Engineer: The site is a patch of hydrophobic side chains, spread across helices, strands and loops and edged with charged groups. A binder has to cover the greasy part without stranding the polar one. The target is an AgmX/PglI C-terminal domain-containing protein from Marinobacter, possibly just one domain of it.

Target sequence: MQPALRGSITPELVIEKNGTVSRCSIAESTLNEPKLEARICNRLRLVNFGAVSGVTQTVIRYPIELLPG

Starting nanobody: QVQLVESGGGSVQAGGSLRLSCAASGYTRSIVRVGWFRQAPGKEREGVAALYTSSGNTYYADSVKGRFTVSLDNAKNTVYLQMNSLKPEDTALYYCAALSLALDSSGDLISNTYWGQGTQVTVSA

Here is the predicted structure of the unmutated complex.
């Protein structure tokens, strides 16, 4: 039985013009789960945000929360 | 689960304006980015505008820069695309898309892109 997780993690993502994530680091976290934090960044590098012309890079921070229920 | 519904499409003459709406429902706290895309017959779908929900930063394709403006109304969970100085080349089926990021109970990342049904914009010469 795994413990229930609560909280959020706020990565800082560098998103390239083509929508790929080139860097991920954890800016803030309330999960208290270092192995999960590393795994989340590895997974985020696989997300494609989609191309948006007119920018060379975008840096965002976004709190990712656990789904309710 | 997030659902998106576009509205506001229609027919206008060149030089006219339209405002599209993308109303989101469901678990909208997970939406990181909303984008507007369009697809004309025989062409590939292209991204025309995007808005990142936490920062409010907006981005535009060169073909629409200065003419289109994307904005967010958090109280209504609705993203708008204001289209001014419309050209026949803007004729297309317009879609909104939301990128959602969340964690499941095991801490695994859930990443989804949700699409609306599309709304037709037709600009006559």

Analyst: Every structure here is predicted, and every change in binding is a model's judgment of that structure, not a measurement. Numbering runs sequentially along each chain, not by an antibody scheme. Each mutant is compared with the template, meaning the best design so far.

Engineer: Take G107K in CDR3. The glycine only grazes target Leu5, Leu36, Arg39 and Ile40. What does lysine do?

Analyst: Predicted affinity rises, and this mutant becomes the template. Lys107 forms a salt bridge with target Glu33, lies against Leu36 and makes a backbone hydrogen bond to Arg39. Lysine probably suits the spot because its hydrocarbon stem can cover a leucine while its charged tip reaches an acid.

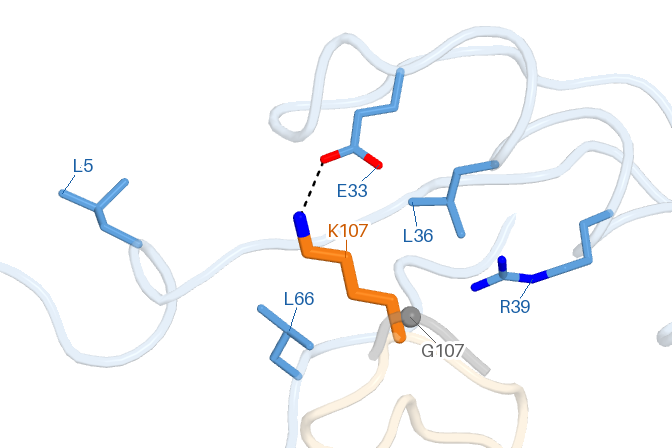
G107K near target Glu33, Leu36 and Arg39, with the old side chain gray, the new one orange and target residues blue. Throughout, dashed lines are the polar contacts of just the one model drawn; the description keeps to bonds found in a majority of the models.

Engineer: What about T53P in CDR2, where threonine just brushes target Tyr62?

Analyst: It ranks about the same, so the template stays. Proline makes no lasting target contact, and the threonine apparently had little to lose.

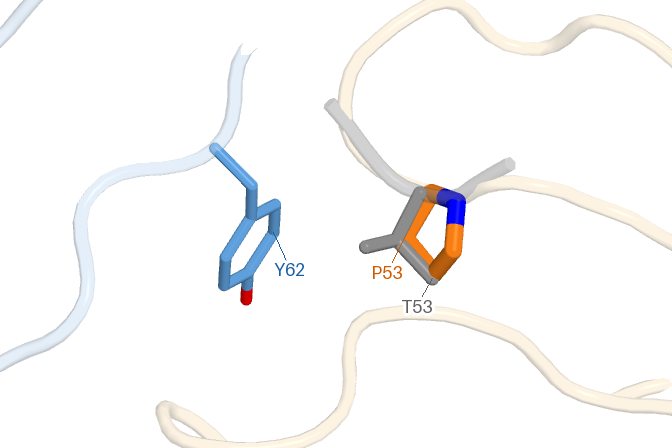
T53P beside target Tyr62.

Engineer: CDR3's Leu101 nestles against target Leu44, Val47 and Ile64. How does L101I fare?

Analyst: It is a poorer predicted binder. Isoleucine keeps Leu44 and Ile64 and trades Val47 for Phe49, while binder Leu103 loses its packing against target Glu65. The two side chains are equally large, so shape is the likely issue: isoleucine branches closer to the backbone.

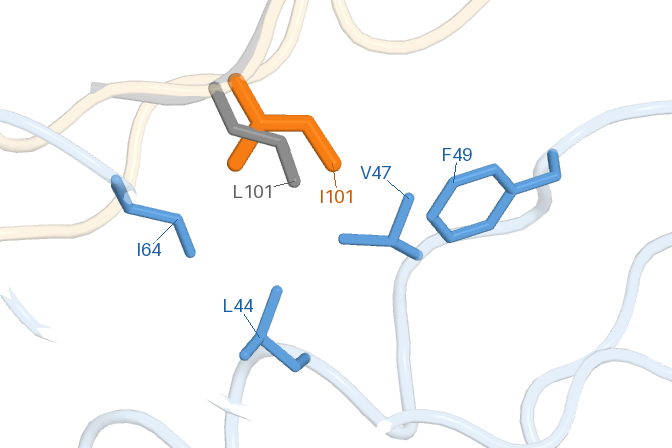
L101I among target Leu44, Val47, Phe49 and Ile64.

Engineer: Its neighbor Ala102 rests on target Leu67. And A102L?

Analyst: Predicted affinity holds level, and alanine stays. Leucine rests on the same Leu67, and packing against target Glu65 passes from binder Leu103 to Arg29. The added bulk seems to find no new partner.

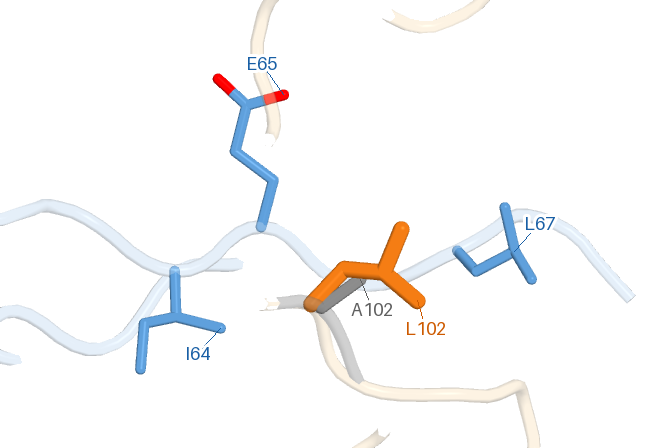
A102L near target Ile64, Glu65 and Leu67.

Engineer: Asp104, also in CDR3, has only a glancing contact with target Leu66. What happens with D104E?

Analyst: It ranks far worse. Glutamate also just skims Leu66, but the surroundings shift. Binder Leu103 loses its packing on target Ile64 and its backbone hydrogen bond with Glu65, and binder Tyr27 leaves Pro68, though Ser105 picks up Gly69. I infer that aspartate helps hold the loop's shape, which a longer side chain of the same charge cannot do.

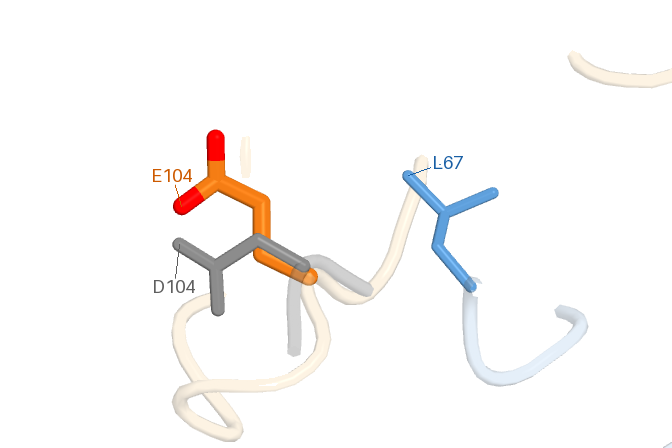
D104E near target Leu67.

Engineer: Now Y27I and S30P in CDR1, with S54D in CDR2. Tyr27 hydrogen-bonds to target Glu65 and covers Leu67 and Pro68. Ser30 is marginally in touch with target Tyr62, while Ser54 leans on that ring and bonds to the Arg61 backbone.

Analyst: The ranking hardly moves, and none is kept. Ile27 has no stable contact, Pro30 grazes target Tyr62 and Leu67, and Asp54 lies against Tyr62 and Pro63 without the Arg61 bond. Binder Arg29 loses its bonds to Tyr62 and Glu65, and Tyr59 its bond to Thr58. Meanwhile framework Glu46, Gly47 and Asp62 gain hydrogen bonds to target Ser53, so gains may offset losses.

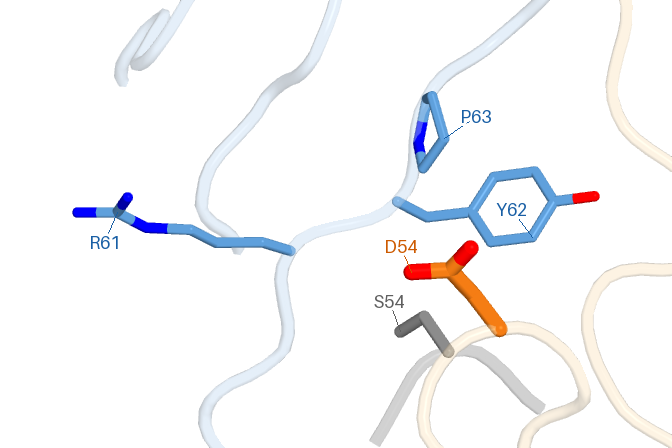
S54D beside target Arg61, Tyr62 and Pro63.

Engineer: Consider Y52M, L103I and D108S together. CDR2's Tyr52 covers target Ile15, Phe49, Thr58 and Ile60. Leu103 sits against Ile40, Ile64, Glu65 and Leu66, bonding backbone to backbone with Glu65 and Leu67. Asp108 pairs with target Arg39.

Analyst: The set is expected to hurt. Methionine holds only Phe49 and Ile60, and Ser108 cannot make the salt bridge. Ile103 keeps the backbone bonds and reaches target Ile9, giving up packing on Glu65. The lost ring and charge are plausible causes, but their effects cannot be separated here.

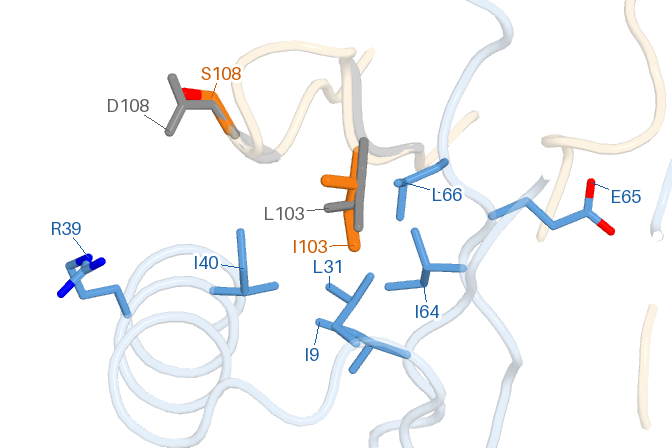
L103I and D108S near target Ile9, Arg39, Ile40, Ile64 and Leu66.

Engineer: What if L103I comes with I31Y and S55A? Leu103 starts with those same contacts, CDR1's Ile31 has a backbone hydrogen bond to target Tyr62, and CDR2's Ser55 has no regular partner.

Analyst: This is a better predicted binder, and all three mutations enter the template. Ile103 again adds target Ile9, Tyr31 only brushes Tyr62, and Ala55 stays out of contact. CDR1 rearranges: Ser30 now makes the backbone bond to Tyr62, Val32 meets target Phe49 and Arg29 meets Leu67, while Tyr27 lets go. The gain may come from this resettling, but no single mutation can claim it.

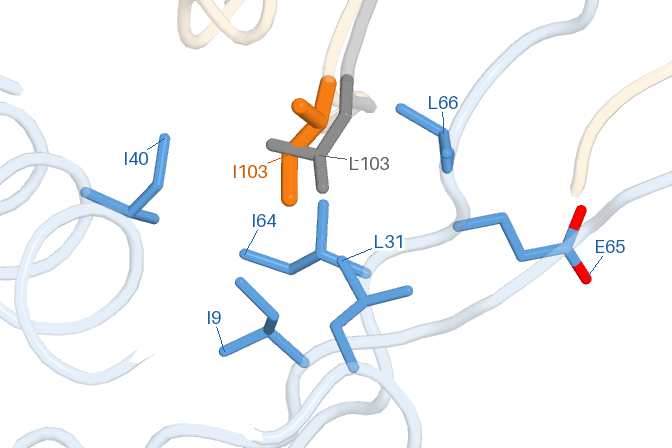
L103I among target Ile9, Ile40, Ile64 and Leu66.

Engineer: With Tyr52 still spanning target Ile15, Phe49, Thr58 and Ile60, how does Y52R do?

Analyst: Predicted affinity falls. Arginine touches target Ile15 and Val52 and bonds to the backbone of Glu16 and Gly50, but abandons Phe49, Thr58 and Ile60. Binder Tyr59 also comes off target Val55 and Thr58. The new polar bonds apparently do not repay the loss of a ring on a mostly nonpolar surface.

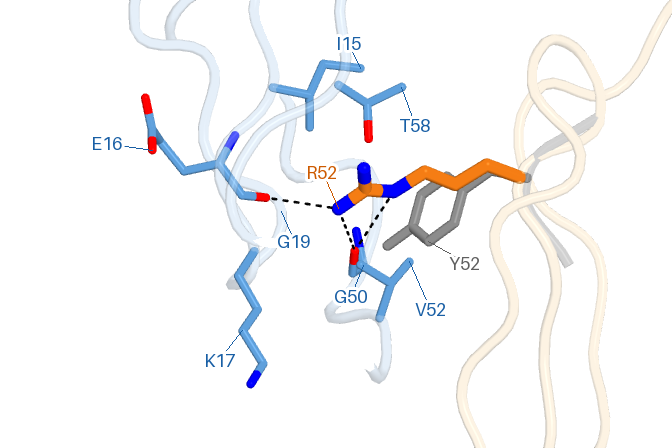
Y52R near target Ile15, Glu16, Gly50, Val52 and Thr58, with the old binder superimposed on the new pose.

Engineer: And Y52W, starting from the same tyrosine contacts?

Analyst: It ranks worse too. Tryptophan touches the very same residues, so the contacts don't explain the drop. The larger ring may simply fit less comfortably.

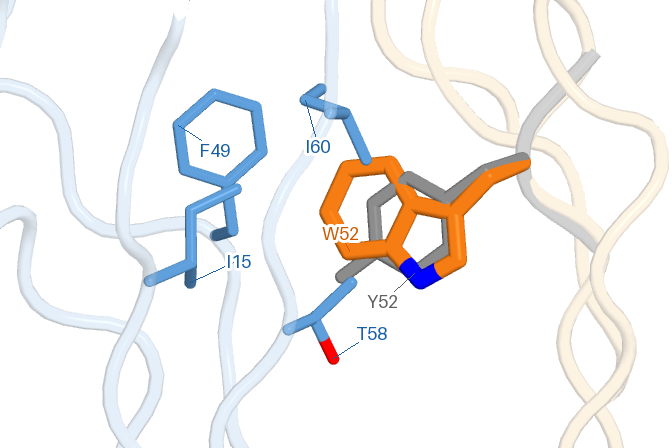
Y52W against target Ile15, Phe49, Thr58 and Ile60.

Engineer: Next come R29G, L101F and D108G. In this template Arg29 lies on target Leu67, Leu101 contacts Leu44, Tyr62 and Ile64, and Asp108 forms its salt bridge with Arg43.

Analyst: Predicted affinity falls sharply. Gly29 loses touch with the target, and Gly108 gives up the salt bridge. Phe101 gains target Val47 and Phe49 but leaves Tyr62, while binder Lys107 slips off Leu36 and Leu109 off Ile40. The glycines may loosen their loops and the ring may crowd CDR3, but the blame cannot be divided.

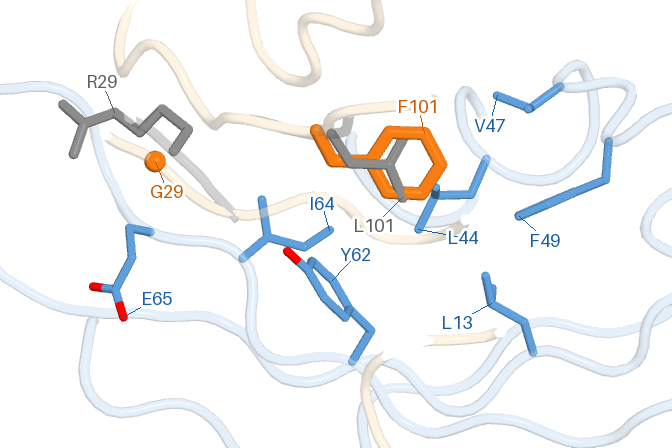
L101F and R29G with target Leu44, Val47, Phe49, Tyr62, Ile64 and Glu65.

Engineer: How about S54G, L101I and I103L? Ser54 holds the target's Arg61 backbone and Tyr62 ring, Leu101 meets Leu44, Tyr62 and Ile64, and Ile103 sits among Ile9, Ile40, Ile64 and Leu66.

Analyst: That makes a much poorer predicted binder. Gly54 loses the hydrogen bond, Ile101 loses target Tyr62, and Leu103 loses Ile9 and Ile64 while keeping its backbone bonds. L101I was unfavorable alone on an earlier template, so it probably contributes, with thinner contact elsewhere perhaps adding to the cost.

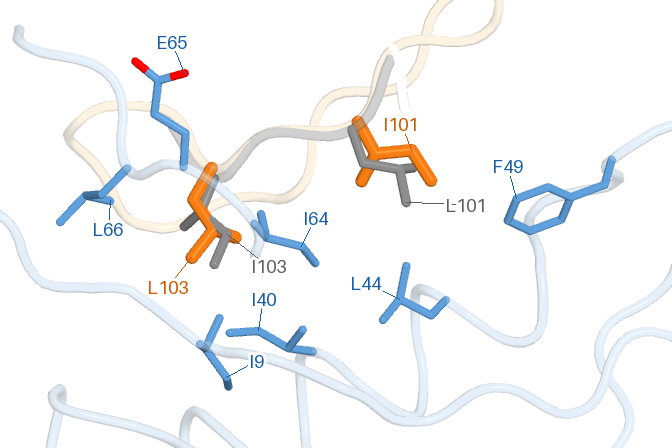
I103L and L101I among target Ile9, Ile40, Leu44, Phe49, Ile64 and Leu66.

Engineer: Then what does I103L do alone, from that same hydrophobic cluster?

Analyst: Predicted affinity is essentially unchanged, and isoleucine stays. Leucine keeps all the same partners, including target Ile9. Binder Asp108 loses its Arg43 salt bridge, and Leu109 moves from Ile40 to Ile64. Either isomer seems to serve at 103, which suggests the earlier three-mutation gain owed more to I31Y, S55A or the combination.

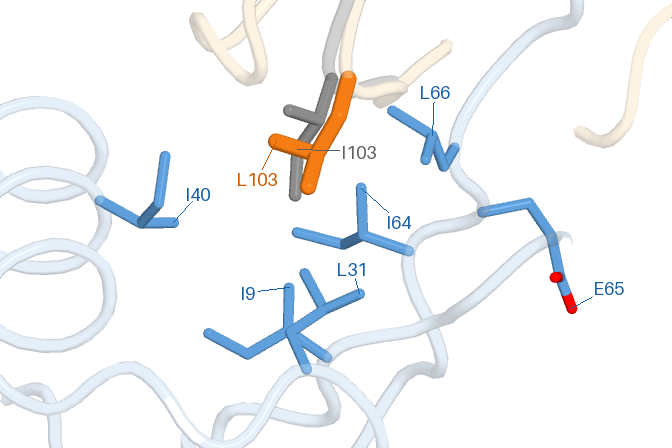
I103L with target Ile9, Ile40, Ile64 and Leu66.

Engineer: Take D104N, S105Q and L109N in CDR3. Asp104 and Ser105 lightly touch the target's tail, between Leu66 and Gly69. Leu109 lies along a target helix, on Ile40, Arg43 and Leu44.

Analyst: Together they are expected to hurt badly. Asn104 and Gln105 make only faint contacts, and Asn109 merely grazes Arg43. Binder Ala102 also loses target Leu67, and Ile103 loses Ile9. A polar amide is a poor cover for that greasy helix face, and replacing Asp104 may again disturb the loop, though neither effect is isolated.

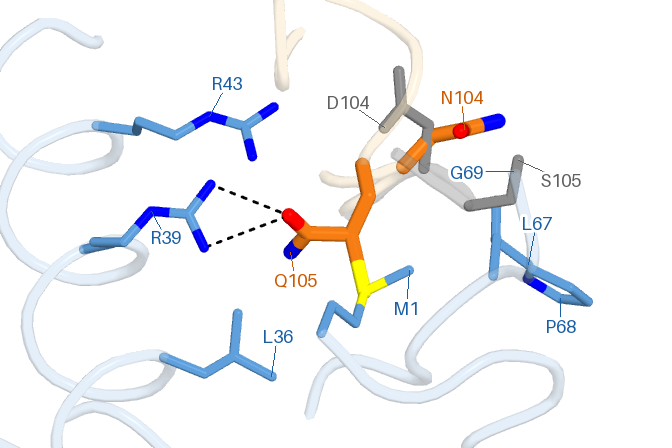
S105Q and D104N near target Arg39, Arg43, Leu67, Pro68 and Gly69, with the old binder superimposed on the new pose.

Engineer: In CDR1, Arg33 hydrogen-bonds to the backbone of target Phe49 and Gly50 and also lies against Phe49. What does R33K do?

Analyst: It ranks better and becomes the template. Lysine keeps the backbone bonds without the packing. Binder Leu101 now reaches target Phe49 as Tyr52 leaves it, and Tyr59 gains target Val52 and a hydrogen bond to Thr58, although Arg29 loses Leu67. The smaller charged group may satisfy the backbone carbonyls while leaving its neighbors more room.

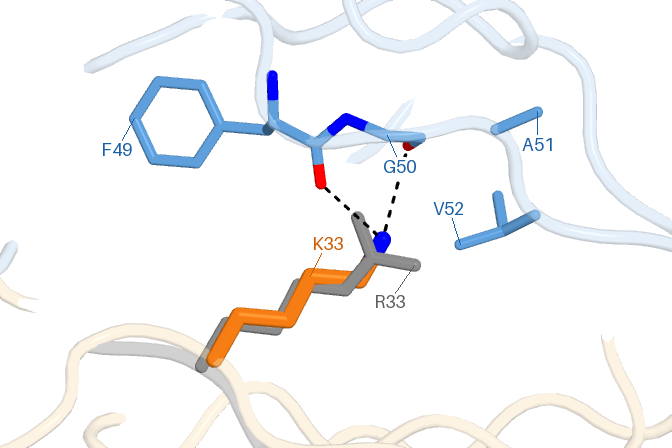
R33K beside target Phe49, Gly50, Ala51 and Val52.

Engineer: Leu101 now contacts target Leu44, Phe49, Tyr62 and Ile64. What about L101F by itself?

Analyst: Predicted affinity drops. Phenylalanine keeps those partners and adds Val47, while binder Ser54 loses its packing on target Tyr62. Touching more residues need not mean fitting better. Since isoleucine also ranked worse, this pocket seems to prefer leucine's particular size and shape.

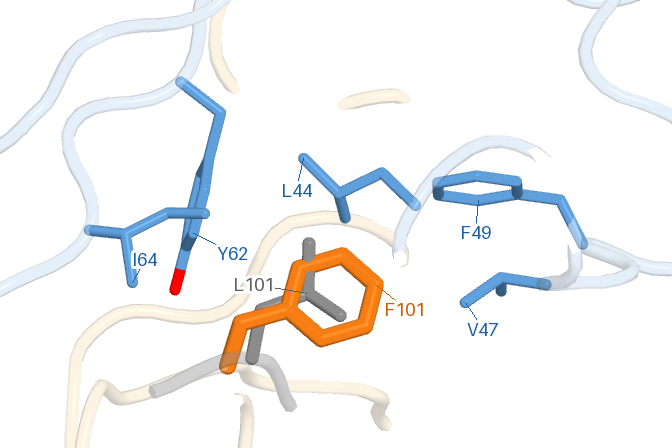
L101F among target Leu44, Val47, Phe49, Tyr62 and Ile64.

Engineer: Which design comes out best overall?

Analyst: The one carrying I31Y, R33K, S55A, L103I and G107K. It ranks far better than the start, and its interface is predicted with confidence.

Final sequence: QVQLVESGGGSVQAGGSLRLSCAASGYTRSYVKVGWFRQAPGKEREGVAALYTSAGNTYYADSVKGRFTVSLDNAKNTVYLQMNSLKPEDTALYYCAALSLAIDSSKDLISNTYWGQGTQVTVSA

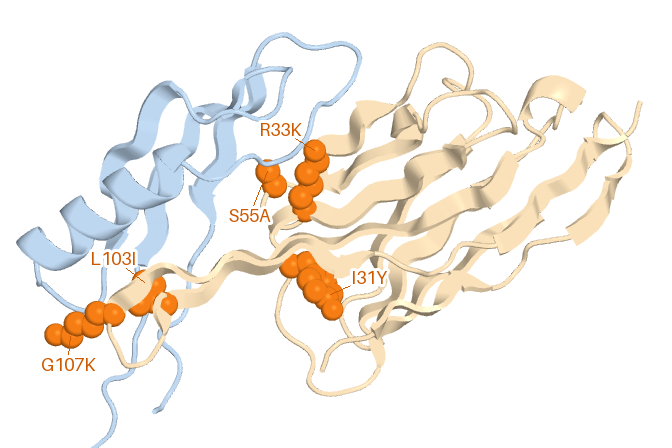
The final complex, with the target pale blue, the binder pale orange and the side chains that differ from the start as orange spheres.

Engineer: So what does this target want from a binder?

Analyst: The predictions favor a closely fitted aliphatic CDR3. That means leucine at 101 in the target's Leu44, Phe49, Tyr62 and Ile64 pocket, and isoleucine or leucine at 103, with its backbone bonded to target Glu65 and Leu67. Leucine at 109 covers the helix, though it was only changed alongside other residues. In CDR2, tyrosine is favored at 52 over target Ile15, Thr58 and Ile60, with Ser54 and Tyr59 supplying packing and hydrogen bonds nearby.

Around that core, the predictions favor lysine at 107 for target Glu33, lysine at 33 for the Phe49 and Gly50 backbone, and aspartate at 104, probably for loop shape. Asp108 can pair with a target arginine, but that salt bridge can vanish with little predicted cost, and the swaps tried at 53 and 102 make little difference. The predictions argue against isoleucine or phenylalanine at 101, arginine or tryptophan at 52, glutamate at 104, and combinations that replace contacting side chains with glycine or make 109 polar.